Engineer: The target is a cupin type-2 domain-containing protein from the TACK group of archaea, possibly just one domain of it.

Target sequence: MIVRRIGNYKPFTTVDGCRIVEVIGMKTTKTKDVSVAYATVKPKQKTLTHNHEFVEVYVILKGRGVMYIDSESKPVKKGDNILIPAKKWHCIENTGKTNLKIMCICTPAFSKEKTKLRNL

Starting nanobody: QVQLVESGGGLVQAGGSLRLSCAASGATFNLAAMTWFRQAPGKEREFVAAVVTVTGKTTYLPSVKGRFTISRDNAKNTVYLQMSSLKPEDTAVYYCGGLSMYSEISVSGVDYWGQGTQVTVSS

Co-folded model of the target and the binder:
Amino acid sequence: MIVRRIGNYKPFTTVDGCRIVEVIGMKTTKTKDVSVAYATVKPKQKTLTHNHEFVEVYVILKGRGVMYIDSESKPVKKGDNILIPAKKWHCIENTGKTNLKIMCICTPAFSKEKTKLRNL
Amino acid sequence: QVQLVESGGGLVQAGGSLRLSCAASGATFNLAAMTWFRQAPGKEREFVAAVVTVTGKTTYLPSVKGRFTISRDNAKNTVYLQMSSLKPEDTAVYYCGGLSMYSEISVSGVDYWGQGTQVTVSS
Repeated sequence: MIVRRIGNYKPFTTVDGCRIVEVIGMKTTKTKDVSVAYATVKPKQKTLTHNHEFVEVYVILKGRGVMYIDSESKPVKKGDNILIPAKKWHCIENTGKTNLKIMCICTPAFSKEKTKLRNL
Repeated sequence: QVQLVESGGGLVQAGGSLRLSCAASGATFNLAAMTWFRQAPGKEREFVAAVVTVTGKTTYLPSVKGRFTISRDNAKNTVYLQMSSLKPEDTAVYYCGGLSMYSEISVSGVDYWGQGTQVTVSS
């Protein structure tokens, strides 16, 4: 049985200013079928627009923001679950005054090598 | 793979200027930031400057802010470091670094390193 606790792992800050910690995936548990990570977006910050060759789900744990997928946008808040199909351009913006906290689930497991940035 | 090639280093007198270049080739669509680090003899490699490729946002080591400028030519996949008011303390090997979106701007977080270019500032 594998049990991973968020507090036992140091988050790192990405190029676009998100704090991220992986708890399940290729870098941690060597799990290739799924990954689970927790991301924090500071107030008034917006992630870089990117796409993945894998499916992703964002579960909003705290805060509020706006989710952008291709040409669509929608307000999101605590309790929302966002399906991001493979190869869809997406980013999320924290429109609140507190941290936006997100659980990120990828199938297959997250790989940074299969990520593209828009306008590069 | 991404390849990074630095150029523009050399010998310069204190108070002078140099422009370093770093050309990126290969799978550059993965690069979310380009950076400069430097390593003086007997010292650890230290951060100098970074630019986020899509937004153009820049970050500098406090001791070089106002003297150094990082910029990027999107068409050439090239990043520059314009160094002005150079001091002997700026003497080091300067390394270009490339980072994916999910990397931290730190020595351990850089995904791709160039070979380095020597900058020597004489007094």

Numbering runs sequentially along each chain. Where is the site?

Analyst: It spans the target's strand and loop from Phe12 to Ile20, the area around Leu48 and His50, and a loop from Phe110 to Leu120. The structures and binding effects here are all computer predictions, not measurements.

Engineer: What do L31Y in CDR1 and Y102R in CDR3 do to the starting design?

Analyst: That mutant is expected to be a weaker binder. The binder's Tyr102 lies against target Ile20, His52, Phe110, Lys112 and Thr115, and hydrogen-bonds to His50 and His52. Arginine keeps only Ile20 and Phe110, suggesting that a flexible, charged chain replaces the ring poorly. Binder Met101 also loses its backbone hydrogen bond to target Val15, while position 31 stays peripheral.

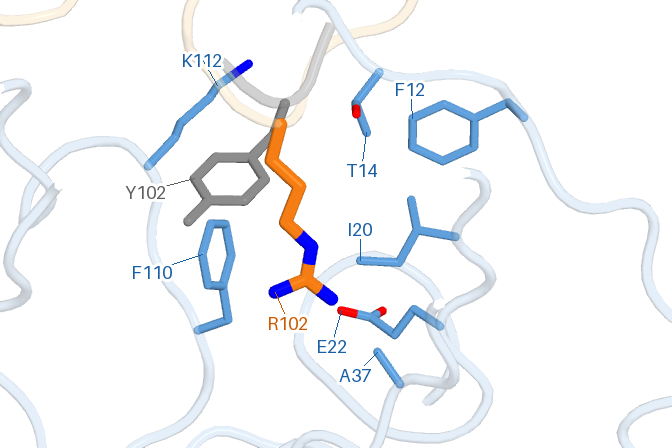
Y102R near target Ile20, Phe110 and Lys112, with the old side chain gray, the new one orange and target residues blue. Throughout, dashed lines are the polar contacts of just the one model drawn; the description keeps to bonds found in a majority of the models.

Engineer: How about A32M in CDR1, with M101F and E104V in CDR3?

Analyst: Expect a much weaker binder, with no reliable pose. In the starting design, Ala32 meets target Val15, Met101 meets Leu48, His50 and Leu117, and Glu104 meets Phe12. Extra bulk at 32 or 101 may crowd the interface.

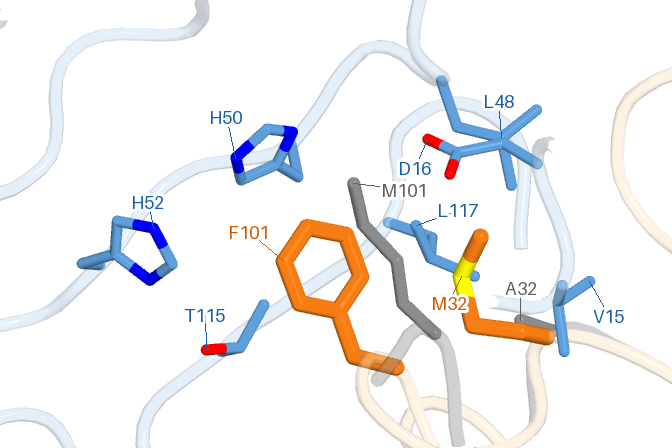
M101F and A32M, laid onto the earlier pose, near target Val15, Leu48 and His50.

Engineer: And V52I in CDR2, with M101L and Y102F?

Analyst: This one is expected to be a stronger binder and becomes the current lead. Ile52 stays on target Val15. Leu101 keeps the backbone bond to Val15 and nestles against Asp16, Leu48 and His50. Phe102 gives up tyrosine's hydrogen bonds but still fits among Ile20, His50, His52, Phe110 and Thr115. Nonpolar fit may matter more than those bonds, though no mutation is tested alone.

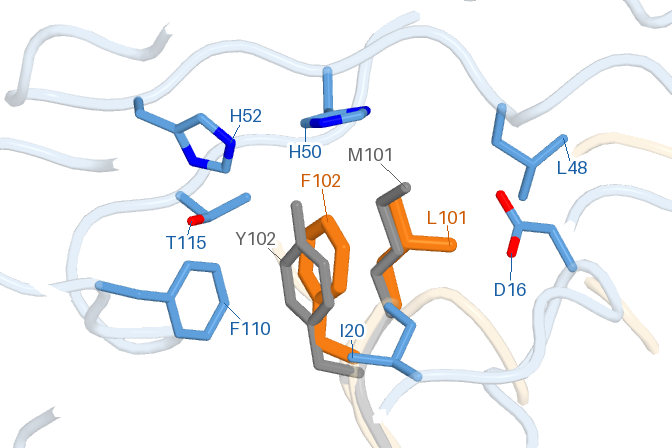
Y102F and M101L among target Ile20, Leu48, His50 and Phe110.

Engineer: What happens with F29S in CDR1 and S100Y in CDR3?

Analyst: A stronger binder is expected, so both join the current lead. Phe29 only grazes the target by now, and Ser29 makes no lasting contact. Tyr100 rests against target Lys112 and Glu113, extending serine's faint contact. A ring can cover the hydrocarbon stems of such charged residues, which may outweigh binder Phe102 slipping off target His52.

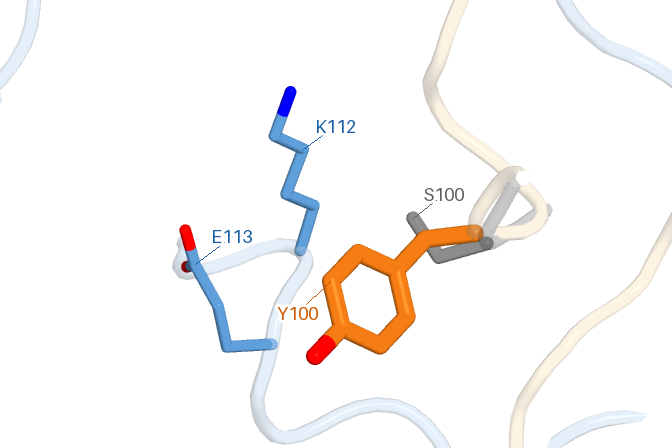
S100Y beside target Lys112 and Glu113.

Engineer: What about T53M in CDR2 and S106K in CDR3?

Analyst: Predicted binding is about the same, and neither is kept. Thr53 only brushes target Leu117, whereas Met53 leans on Leu120. Lys106, replacing a serine with no regular contact, comes near target Lys10. Repulsion may cancel the added packing.

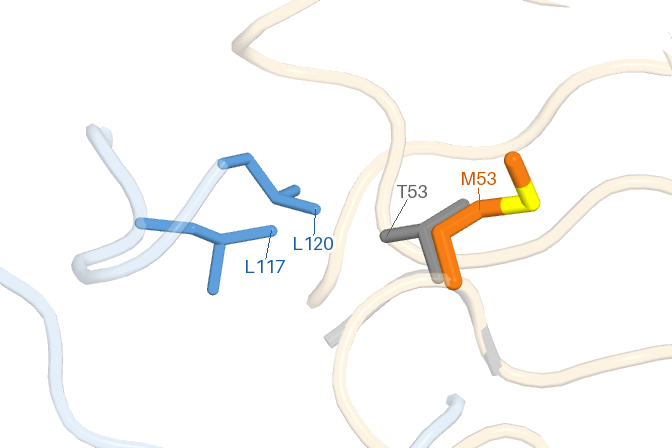
T53M near target Leu117 and Leu120.

Engineer: Suppose we make N30Y in CDR1, I52F and L101H?

Analyst: The mutant is expected to be a far weaker binder than the current lead, and its placement is uncertain. Asn30 is marginal, but Ile52 and Leu101 both engage target Val15. Rings may fit badly there, and histidine puts polar atoms near target Leu48 and Leu117.

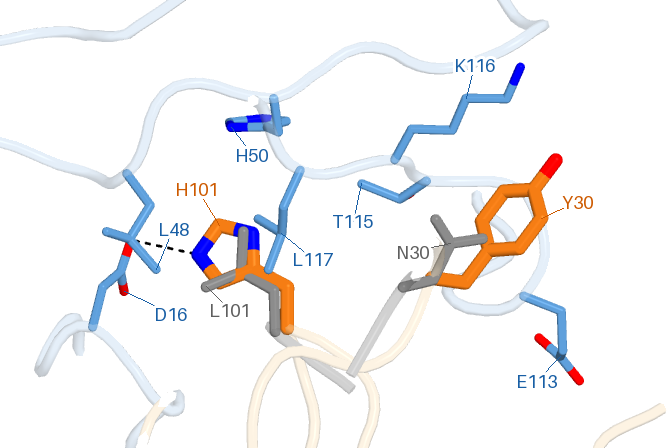
L101H and N30Y near target Leu48, His50, Lys116 and Leu117.

Engineer: And N30T and T53M, with L99F in CDR3?

Analyst: Together they give what is expected to be a stronger binder, now the current lead. Met53 again reaches target Leu120. Binder Ser29 gains a backbone hydrogen bond to Leu117 and Ile105 settles on Val15, although Glu104 loses a bond to Thr13. Thr30 and Phe99 touch the target as lightly as their predecessors, so any benefit from them may come through loop shape.

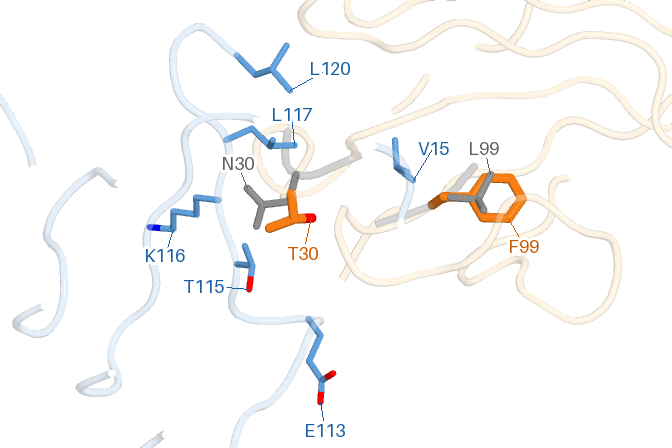
N30T and L99F near target Val15, Lys116 and Leu117.

Engineer: How does L31F fare with V54R in CDR2 and F102N?

Analyst: It is expected to be a much weaker binder, without a dependable pose. Leu31 contributes little contact, but Val54 sits on target Leu117 and Leu120, and Phe102 on Thr14, Ile20, His50, Phe110 and Thr115. A charge and a small amide probably suit those largely nonpolar surfaces poorly.

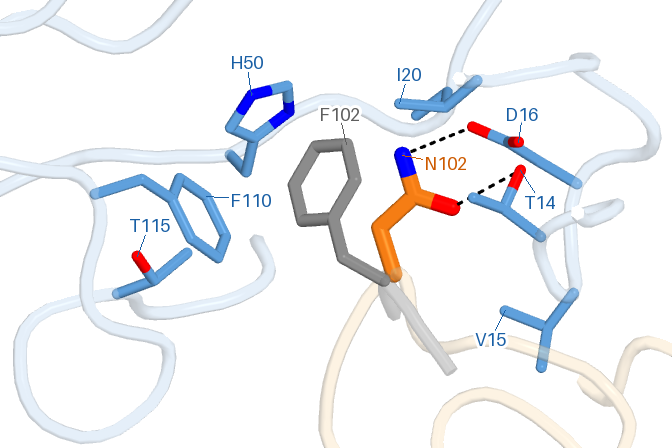
F102N among target Thr14, Ile20, His50 and Phe110.

Engineer: What of I52V, V54N and L101I?

Analyst: Here the expectation is a far weaker binder. Val52 still meets target Val15. Asn54 hydrogen-bonds to the Arg118 backbone but leaves Leu117. Ile101 trades His50 for Thr115, so branching nearer the backbone may spoil leucine's fit.

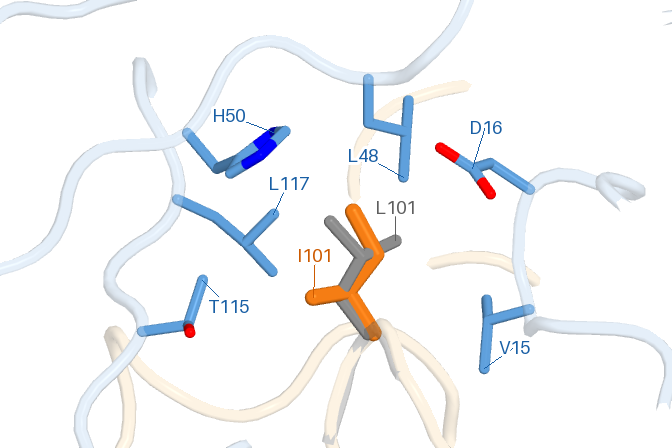
L101I near target Leu48, His50, Thr115 and Leu117.

Engineer: And A32K, V54I and Y100D?

Analyst: A much weaker binder is expected, and no convincing pose emerges. Lysine puts bulk and charge where Ala32 meets target Val15, while aspartate removes the ring from Lys112 and could repel Glu113. Either might be responsible, leaving the effect of Ile54 near the target's leucines unknown.

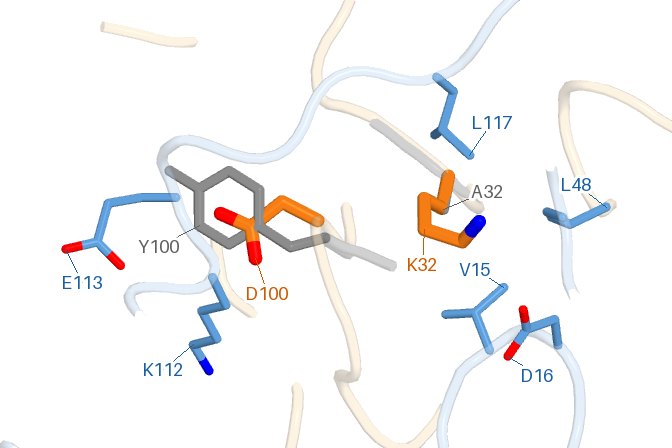
Y100D and A32K, laid onto the earlier pose, near target Val15, Lys112 and Glu113.

Engineer: What do L31V, I52L and L101R bring?

Analyst: They make what is expected to be a far weaker binder. Arg101 forms a salt bridge with target Asp16 but abandons Leu48 and His50. Leu52 only skims Val15, binder Ile105 leaves it, and Val31 remains peripheral. The charge pair apparently cannot repay the lost packing.

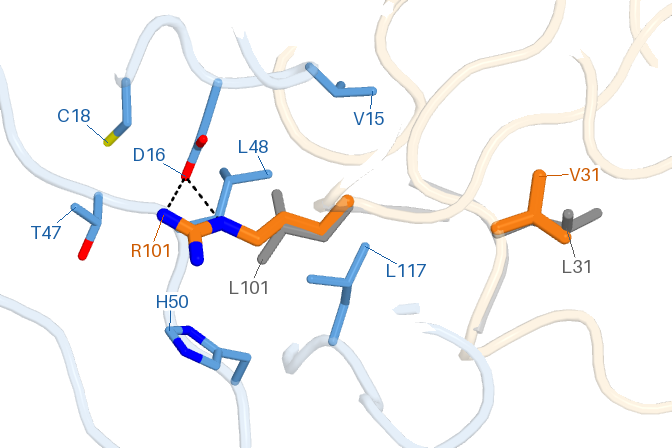
L101R and L31V near target Asp16, Leu48 and Leu117.

Engineer: How about S29T, Y100I and F102Y?

Analyst: This mutant is expected to be a much weaker binder. Thr29 preserves the backbone bond to target Leu117. Ile100 keeps Lys112 but misses Glu113, and Tyr102 hydrogen-bonds to His50 but loses Thr14. Losing the ring at 100 may contribute, though these modest shifts hardly explain so large a drop.

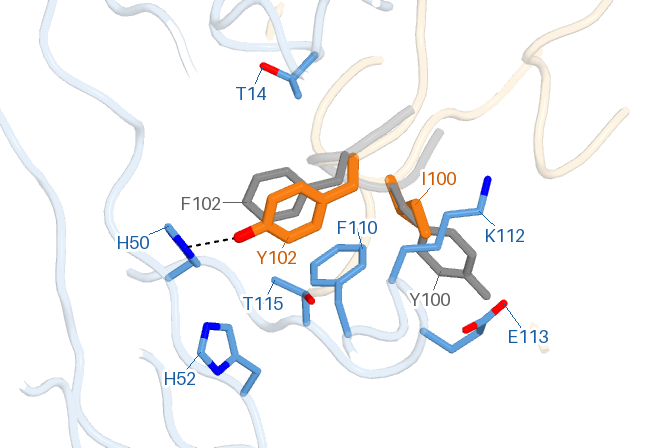
F102Y and Y100I near target His50, Lys112 and Glu113.

Engineer: And T30P, I52L and F102Y?

Analyst: The combination is expected to be a weaker binder. Pro30 presses more closely on target Lys116, Leu117 and Leu120, Leu52 holds Val15, and Tyr102 adds a bond to His50. However, binder Ser29 loses its backbone bond to Leu117, perhaps because proline constrains the loop.

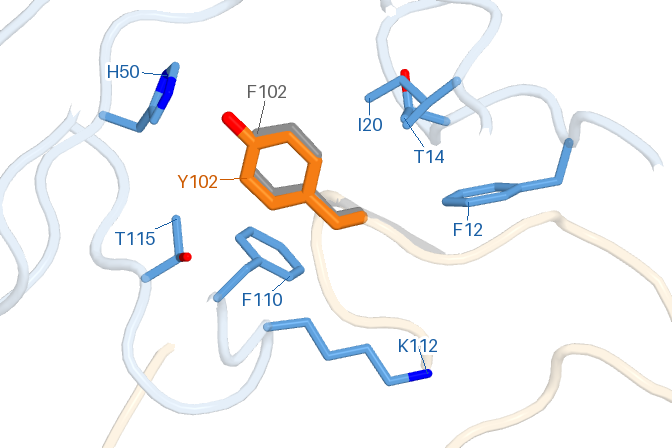
F102Y among target Thr14, Ile20, His50 and Phe110.

Engineer: What follows from Y100H and L101F, with S103G in CDR3?

Analyst: Expect a far weaker binder with no trustworthy pose. Ser103 in the current lead hydrogen-bonds to target Lys112 and the Val15 backbone. Glycine removes its hydroxyl and may loosen the loop. Histidine offers Lys112 and Glu113 a smaller ring, and phenylalanine at 101 may again be too bulky.

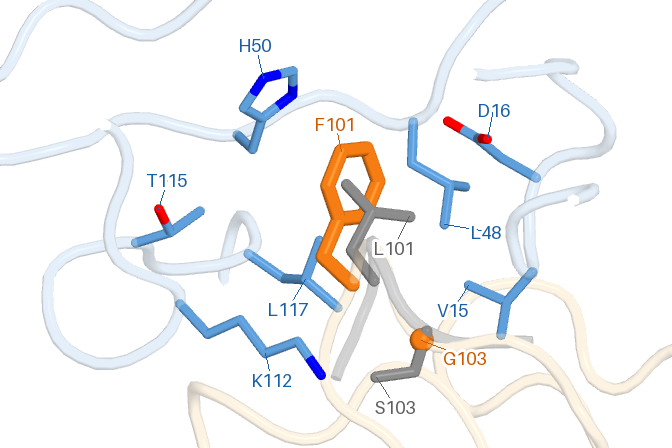
L101F and S103G near target Val15, Leu48, His50 and Lys112.

Engineer: And A32S, I52V and S103T?

Analyst: That is expected to be a weaker binder. Ser32 keeps target Val15 and adds Leu117, Val52 stays on Val15, and Thr103 retains both hydrogen bonds. The contacts offer no clear explanation, though a more polar, less filled setting for Val15 could matter.

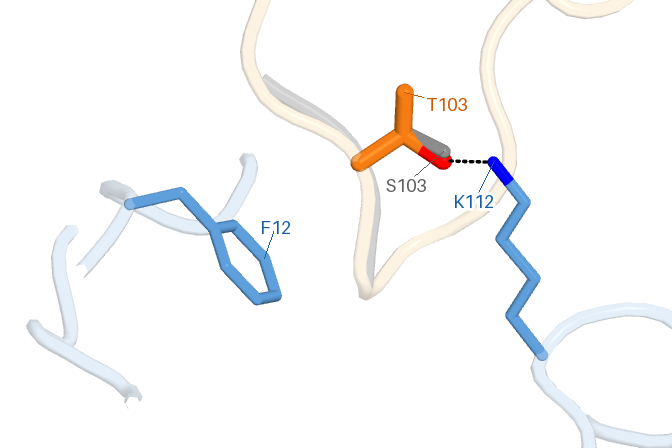
S103T near target Phe12 and Lys112.

Engineer: Which design comes out best overall?

Analyst: The current lead, carrying F29S, N30T, V52I, T53M, L99F, S100Y, M101L and Y102F. It is expected to be a much stronger binder than the starting design, and its interface is modelled with confidence.

Final sequence: QVQLVESGGGLVQAGGSLRLSCAASGATSTLAAMTWFRQAPGKEREFVAAVIMVTGKTTYLPSVKGRFTISRDNAKNTVYLQMSSLKPEDTAVYYCGGFYLFSEISVSGVDYWGQGTQVTVSS

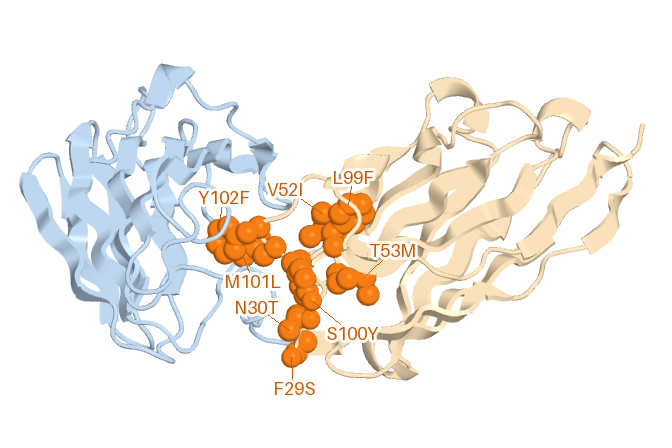
The final complex, with the target pale blue, the binder pale orange and the changed side chains as orange spheres.

Engineer: So what does this target want from a binder?

Analyst: The predictions favor a nonpolar cradle for target Val15, built from binder Ala32, Ala33, Ile52 and Ile105, with backbone hydrogen bonds from positions 101 and 103. In CDR3, they favor leucine at 101 against target Leu48 and His50, phenylalanine at 102 against Ile20 and Phe110, and tyrosine at 100 over Lys112 and Glu113. Binder Ser103 and Asp111 supply a hydrogen bond and a salt bridge to Lys112. Nonpolar side chains at 53 and 54 cover the target's Leu117 and Leu120 patch, and binder Ser29 bonds to the Leu117 backbone.

Because the mutations come in groups, individual preferences are inferences. Still, the predictions argue against bulk at 32, rings or charge at 101, losing the ring at 100 or 102, and trading nonpolar packing for a single hydrogen bond or salt bridge.